Mutations in a nanobody directed at FAD assembly factor SdhE

The target was FAD assembly factor SdhE from Ruminobacter.

Target sequence, possibly a single domain of the protein: MKTESQWDSLKWKSRRGMKELDLMLEPYVNDYLPQASDQEFDEYNTFLDCTDLELVRYLLRRQTPVDPLVVKVVNSIIAYHEKILKENIG

Starting nanobody, numbered sequentially along the chain: QVQLVETGGGLVQAGGSLRLSCAASGRTISGYAMAWFRQAPGTEREFVALILWSGSTIYADSVKGRFVISRDNDKNMAYLQMNSLKSEDTAIYYCGALPILEILVRGSLNSPDYWGQGTQVTVSS

The predicted pose of the binder on its target:
Amino acid sequence: MKTESQWDSLKWKSRRGMKELDLMLEPYVNDYLPQASDQEFDEYNTFLDCTDLELVRYLLRRQTPVDPLVVKVVNSIIAYHEKILKENIG
Amino acid sequence: QVQLVETGGGLVQAGGSLRLSCAASGRTISGYAMAWFRQAPGTEREFVALILWSGSTIYADSVKGRFVISRDNDKNMAYLQMNSLKSEDTAIYYCGALPILEILVRGSLNSPDYWGQGTQVTVSS
């Protein structure tokens, strides 16, 4: 169970100052991750150690990460966004 | 910018099959959701099928179970396999591309940013 301070730190780390990254990461960290496991929290925190350029390339599927942990988190973020978008198709 | 060209349309008997192809150029489609829309004379263009950048798919109710959308990012192609065709499927079919970043800004999958010129599908009775 993560503390409020740990959550505040993760949310801050998620704000990259790039529109592309913030649009993908902020909804994930604010709306999905609180309902996920502590393991998913820790994996996402590690994923955030990637550079902004790496994150953009991974999330837009322009480059496949070598690290399986990074692959898992990228896939989770994409799946979250696709689920929300499918719910809004009309 | 991406340019899209549809091929594979034609005349087919009811109950038959056609496979539409959408060739993309200018940019790789890996950063795009790909879609098919159709328009019959005197009607508005309607959604047919969508394939997301993960490979996940969405279909209009009128084509579920009969049509299959797919993509091949290496060949920069999207496809629409149309089976059990009905006269109601007669239309011009358009391939569309939706950039991931624009989708995230809009929060919607309803408006491709790029369109092809279309290919005619005519289903005879």

All structures and effects on binding described here were predicted computationally, and none was measured.

Variant 1. L52->K + S56->A, both in CDR2 of the nanobody, lowered computed binding. In the parent, here the starting design, L52 lay against target E82 and K86, and S56 hydrogen-bonded to K86. The variant could not be placed reliably on the target. Alanine lacks the hydroxyl for that bond, and a lysine at 52 might be repelled by target K86, but the two effects could not be separated. The parent was kept.

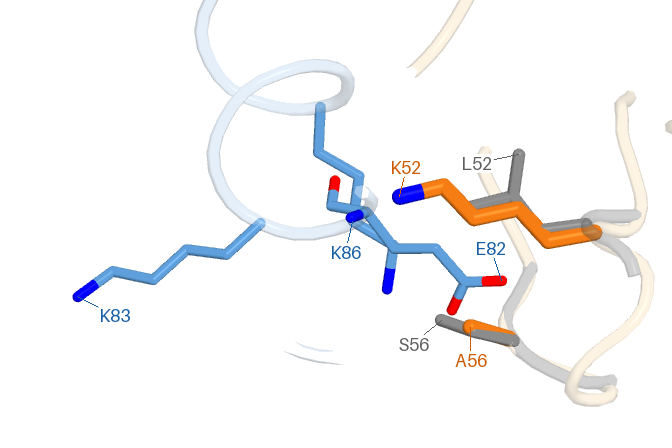
L52->K + S56->A laid onto the parent's pose near target E82, K83 and K86, with old side chains in gray, new ones in orange and target residues in blue. Throughout, dashed lines are the polar contacts of just the one model drawn; the discussion ignores those that don't recur across predictions.

Variant 2. L104->E in CDR3 gave a predicted loss and was discarded. The leucine had packed against target M24 and H81, whereas the glutamate left the binding mode uncertain. This part of the target probably requires a nonpolar partner, since burying a carboxylate beside methionine means stripping away its water with little in return.

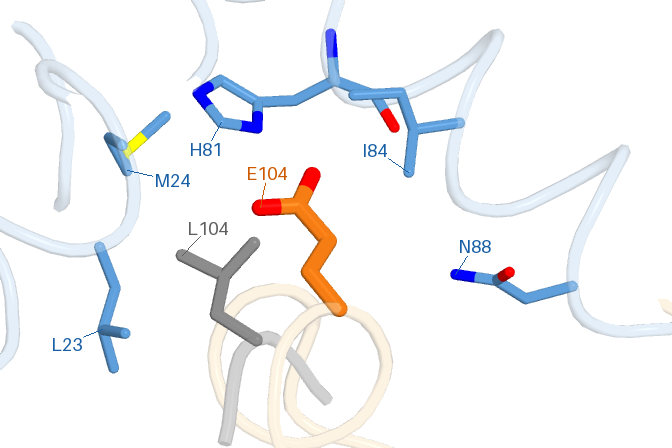
L104->E with target L23, M24, H81, I84 and N88.

Variant 3. With L52->D + S54->K in CDR2, computed binding went down. The parent's S54 held target E82 through backbone and side-chain hydrogen bonds, and L52 rested on E82 and K86. No dependable complex emerged for the variant, which was dropped. Aspartate may have brought a like charge too close to E82, and lysine, although opposite in charge to E82, may have been too long to stand in for serine.

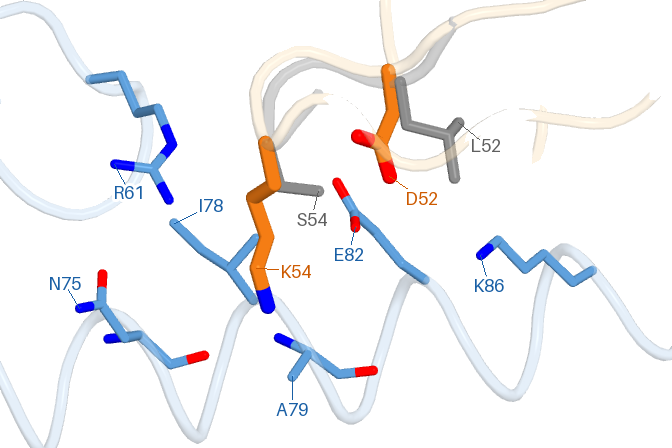
L52->D + S54->K superposed on the parent's pose, with target residues including R61, I78, E82 and K86.

Variant 4. G31->E in CDR1 + I103->L in CDR3 produced a predicted gain. G31 had only grazed target L60, but E31 packed against target R62 and formed a salt bridge with it. L103 retained the contact that isoleucine had made with target L85. Binder W53 gained a backbone hydrogen bond to target E82 and ceased to pack on I78. The new charge pair was a plausible source of the gain, although neither mutation was tested alone. This variant became the parent.

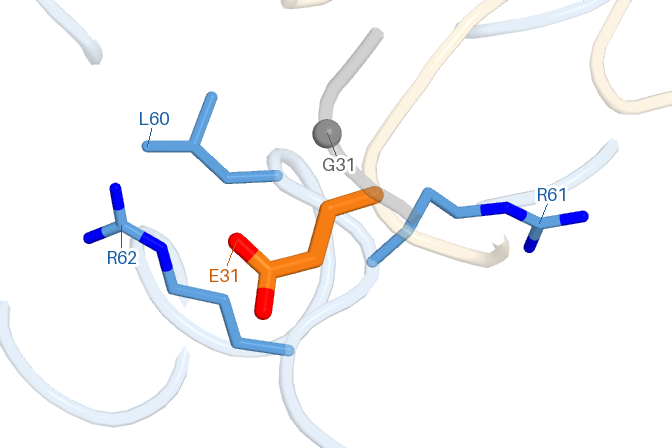
G31->E beside target L60, R61 and R62.

Variant 5. Computed binding went up with A33->F in CDR1 + W53->F in CDR2. A33 had made no lasting contact, while the larger F33 reached target E82. F53 preserved the packing on target R61 and the backbone hydrogen bond to E82, but lacked the tryptophan's packing on E82. Elsewhere, binder S30 changed how it hydrogen-bonded to R61, now using its own backbone, and L104 and V105 picked up target E82 and L23, respectively. Redistributing aromatic bulk may have improved the fit around E82. Both mutations were carried forward.

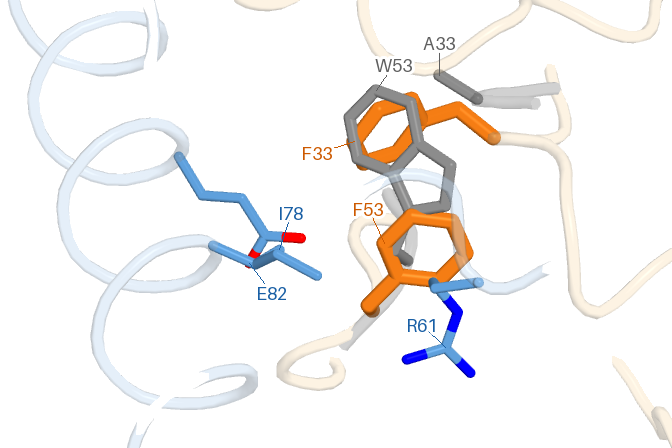
A33->F + W53->F with target R61, I78 and E82.

Variant 6. L50->I + L52->F in CDR2 left computed binding essentially unchanged. I50 gave up the leucine's marginal contact with target L85, while F52 covered target K86 as well as E82. Binder F33 gained packing on target L85 and F53 on I78 and E82, but I100 came away from target L60 and R61, and L104 from E82. These shifts may have cancelled out, and the parent remained variant 5.

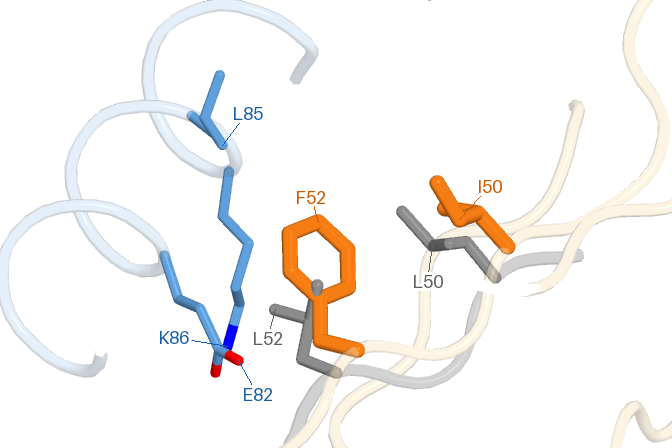
L50->I + L52->F with target E82, L85 and K86.

Variant 7. For L101->Q + L104->F in CDR3, the result was a large predicted loss. Q101 still touched target E20 and L60 but no longer M24. F104 kept target H81 and E82, added M24 and I78, and lost L85. The ring's new contacts therefore did not secure the design. A polar amide beside target L60, or a poorly shaped side chain at 104, could have been responsible. Neither mutation was retained.

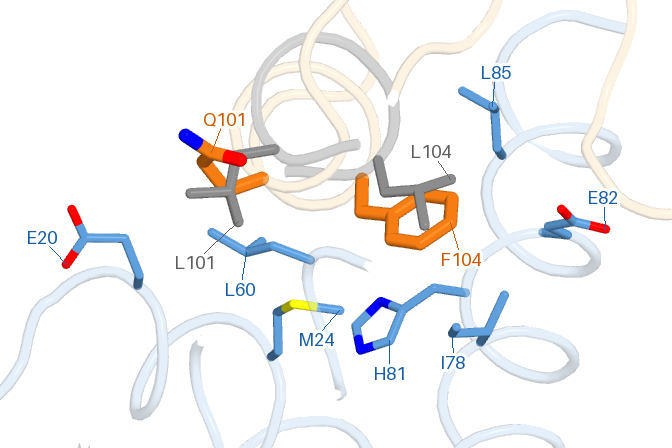
L101->Q + L104->F among target E20, M24, L60, I78, H81, E82 and L85.

Variant 8. L109->R in CDR3 brought computed binding down and was not kept. Leucine had packed on target I89, which arginine scarcely reached. Binder F33 and F53 made additional contacts, but E31 lost its packing on target R62, and I100 its packing on L60 and R61. A long, charged side chain appeared to be a poor partner for the aliphatic I89.

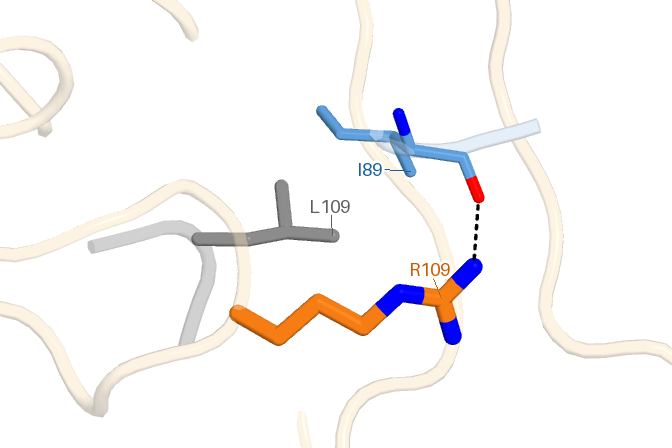
L109->R next to target I89.

Variant 9. L52->I in CDR2 + L104->I in CDR3 led to a predicted loss. I52 added target K86 to the existing E82 contact, while I104 kept target H81 but exchanged E82 and L85 for M24. Binder F33 and F53 gained packing, yet the side-chain hydrogen bond from S54 to target E82 disappeared, as did the packing of E31 on R62 and I100 on L60. Because the two residues are isomers, the branch point of the side chain seemed to matter at one or both sites. The parent stayed in place.

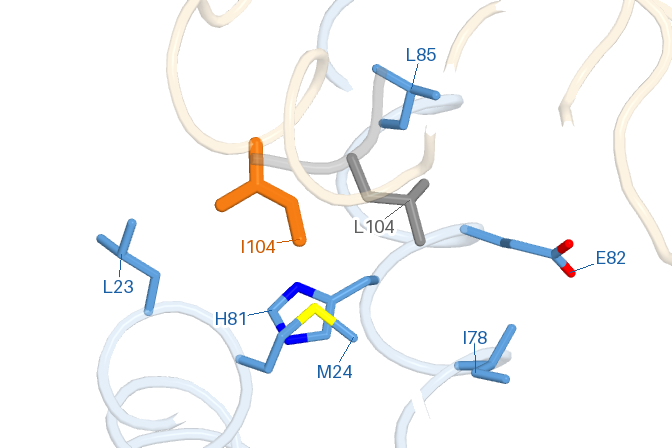
L104->I with target L23, M24, I78, H81, E82 and L85.

Variant 10. After L52->H in CDR2, computed binding fell steeply. Leucine had rested on target E82, and with histidine no trustworthy pose was obtained. A ring as such was unlikely to be the problem, since phenylalanine had been tolerated in variant 6. The polarity of imidazole was a likelier cause, consistent with the variants carrying lysine or aspartate here. The mutation was rejected.

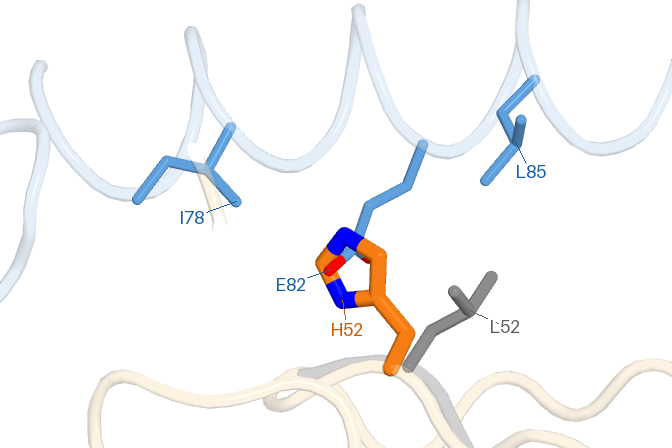
L52->H laid onto the parent's pose near target I78, E82 and L85.

Variant 11. L52->F in CDR2 + V105->R in CDR3 raised computed binding. Where L52 had touched only target E82, F52 spanned E82, L85 and K86. R105 made little contact with target L23, on which valine had packed. The surrounding shifts involving binder F33, F53, I100 and L104 matched those of variant 6. The broader nonpolar coverage by F52 may have helped, but the same mutation had brought no gain alongside L50->I, so it could not take sole credit. This variant became the parent.

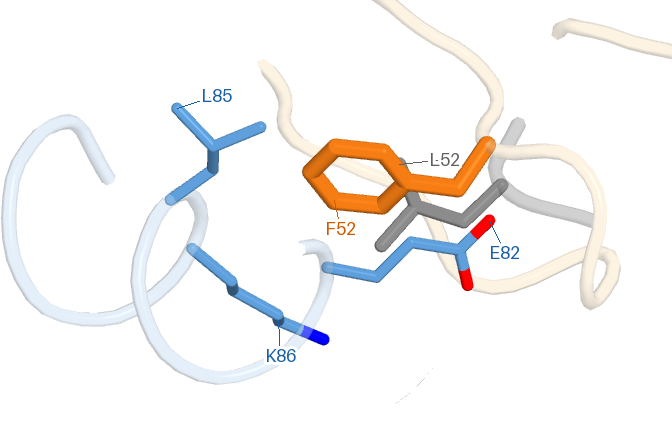
L52->F against target E82, L85 and K86.

Variant 12. F33->H in CDR1 + R105->P in CDR3 caused a large predicted loss. F33 had packed on target E82 and L85, whereas R105 only brushed L23. The variant had no well-defined placement and was discarded. Histidine may have been too polar for the L85 surface, or proline may have distorted CDR3, which a residue can do even when it makes little contact itself.

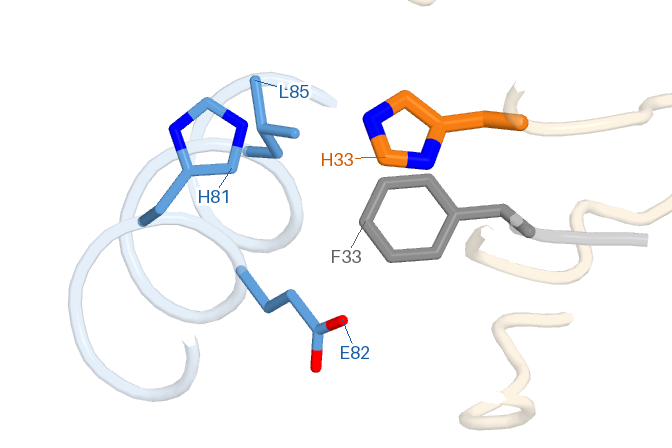
F33->H with target H81, E82 and L85.

Variant 13. Computed binding dropped sharply for L101->R + L104->M + L109->Q, all in CDR3. In the parent, L101 lay on target E20, L23, M24 and L60, L104 on L23, H81 and L85, and L109 on I89. No reliable complex was predicted after these replacements. Introducing charged or polar groups at 101 and 109 probably weakened a largely hydrophobic face, though the share of each mutation remained unknown. The parent was retained.

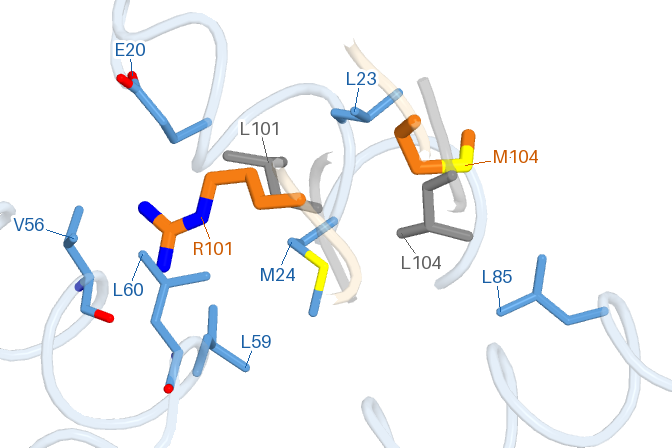
L101->R + L104->M superposed on the parent's pose, with target residues including E20, L23, M24, L60 and L85.

Variant 14. F52->V in CDR2, combined with L103->V + S108->D in CDR3, gave a large predicted loss. F52 had covered target E82, L85 and K86, and L103 had covered L85 and I89, while S108 had no persistent contact. The variant's position on the target was unresolved. The shorter valines may have left gaps on either side of L85, and an effect of the added charge could not be excluded. None of these mutations was kept.

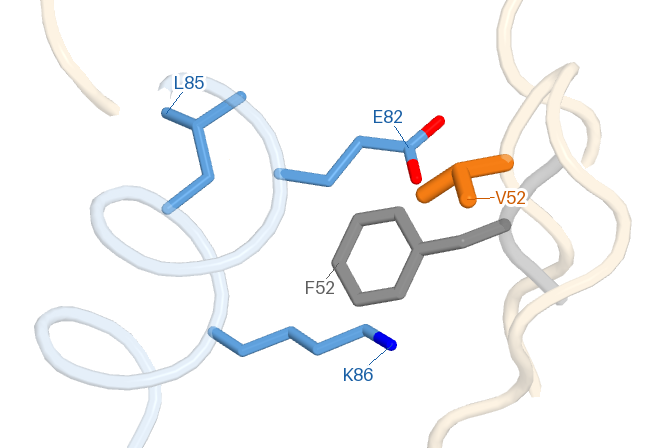
F52->V with target E82, L85 and K86.

Variant 15. P99->D in CDR3 made no appreciable difference to computed binding. Proline had no stable contact with the target, and aspartate only skimmed target L60, without forming a salt bridge. Binder L103 also lost its packing on target I89. The position evidently tolerated an acidic residue without profiting from it in this setting, and the parent remained variant 11.

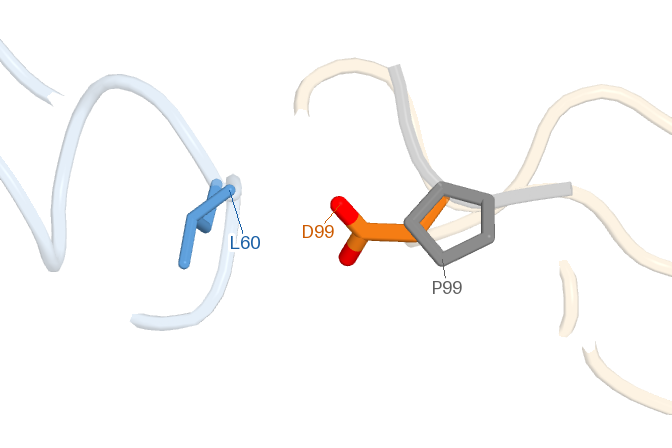
P99->D near target L60.

Variant 16. With I29->L in CDR1, computed binding went down. Neither residue made sustained contact with the target, so the contacts did not explain the result. An indirect effect on the shape of CDR1 was possible. Isoleucine was kept.

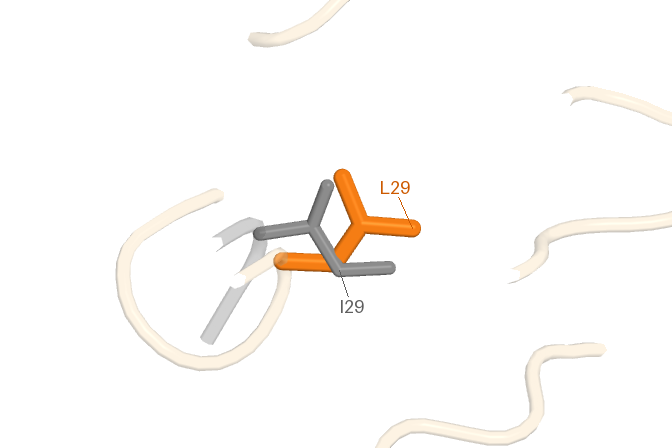
L29 and the isoleucine it replaced in I29->L, with no target residue close enough to be drawn.

Variant 17. L109->P in CDR3 yielded a predicted gain. Proline packed on target I89 just as leucine had, so the contacts alone did not account for the difference. Unlike the arginine and glutamine tried here, it preserved a nonpolar surface, and its ring may also have restrained the loop in a suitable conformation. The variant became the parent.

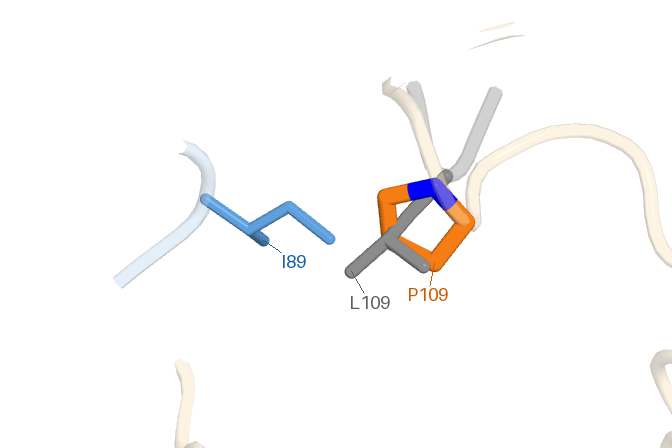
L109->P against target I89.

Variant 18. P99->D + I100->L + L101->Y in CDR3 increased computed binding. D99, replacing a proline that had no steady contact, packed on target L60 and formed a salt bridge with R62. L100 added target H81 to the M24 contact. Y101 kept target E20 and L23 and reached K19, leaving M24 and L60. Binder L104 gained target M24, while F33 lost L85 and T57 lost a backbone hydrogen bond to K86. Since P99->D alone had been neutral and made no salt bridge, its new role probably depended on the neighboring mutations or on P109. The whole set was carried forward.

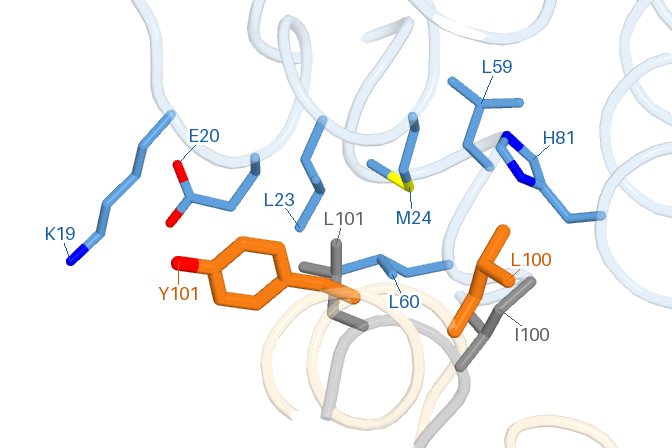
I100->L + L101->Y with target K19, E20, L23, M24, L59, L60 and H81.

Variant 19. L100->M + L104->P in CDR3 resulted in a large predicted loss. Both leucines had packed on target M24 and H81, with L104 also covering L23 and L85, and the variant lacked a credible pose. Proline would shorten this central side chain and remove a backbone NH, which made it the likelier cause, though methionine was not tested separately. The parent was kept.

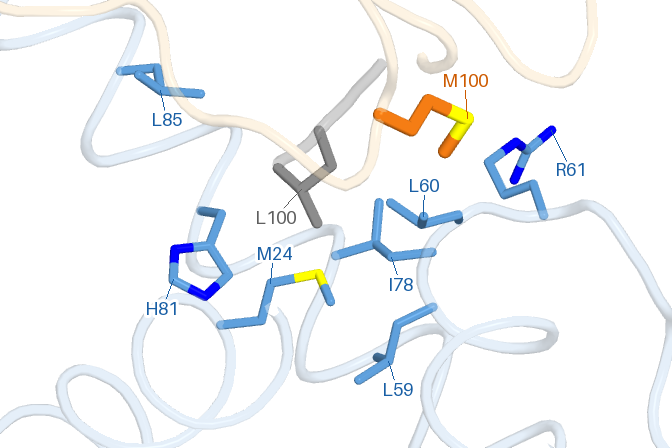
L100->M laid onto the parent's pose, with target residues including M24, L60, I78, H81 and L85.

The best design overall was variant 18, which had a confidently modelled interface and showed a large predicted gain over the starting nanobody. It carried G31->E + A33->F + L52->F + W53->F + P99->D + I100->L + L101->Y + I103->L + V105->R + L109->P.

Final sequence: QVQLVETGGGLVQAGGSLRLSCAASGRTISEYFMAWFRQAPGTEREFVALIFFSGSTIYADSVKGRFVISRDNDKNMAYLQMNSLKSEDTAIYYCGALDLYELLRRGSPNSPDYWGQGTQVTVSS

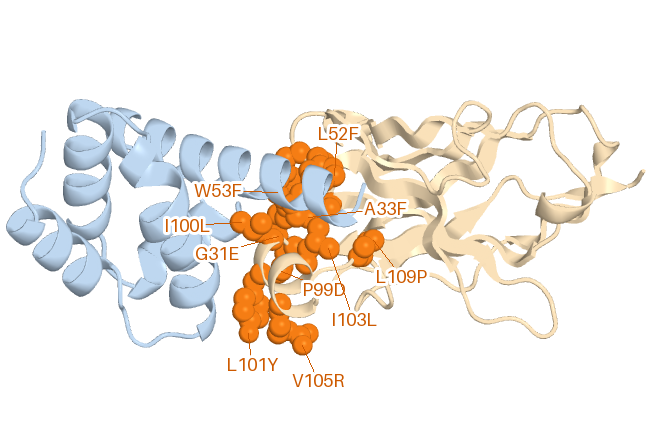
The whole final complex, with the target in pale blue, the nanobody in pale orange and side chains differing from the start as orange spheres.

The predictions favored a nonpolar CDR3 face against the target's helices. Leucines at binder positions 100, 103 and 104 together covered target L23, M24, H81, L85 and I89, with tyrosine at 101 on K19, E20 and L23, and proline at 109 on I89. Shape appeared to matter at 104, because every variant replacing that leucine lost computed binding, although only glutamate was tested alone.

Around target E82 and K86, the favored design combined phenylalanines at binder positions 33, 52 and 53 with hydrogen-bonding serines at 54 and 56, while I58 covered target K86, I89 and G90. At the target loop, binder S30 hydrogen-bonded to R61, and acidic residues at 31 and 99 lay against R62. Only D99 formed a salt bridge there in the final model, and binder R27 remained close to the like-charged R62. Most of these preferences came from combined mutations and were not established individually.

The predictions argued against polar or charged side chains at binder positions 52, 104 and 109, most directly H52, E104 and R109. Less certainly, they disfavored histidine at 33, glutamine or arginine at 101, valine at 52 or 103, proline at 104 or 105, and replacement of the CDR2 serines at 54 and 56. They also favored retaining I29, although it did not touch the target.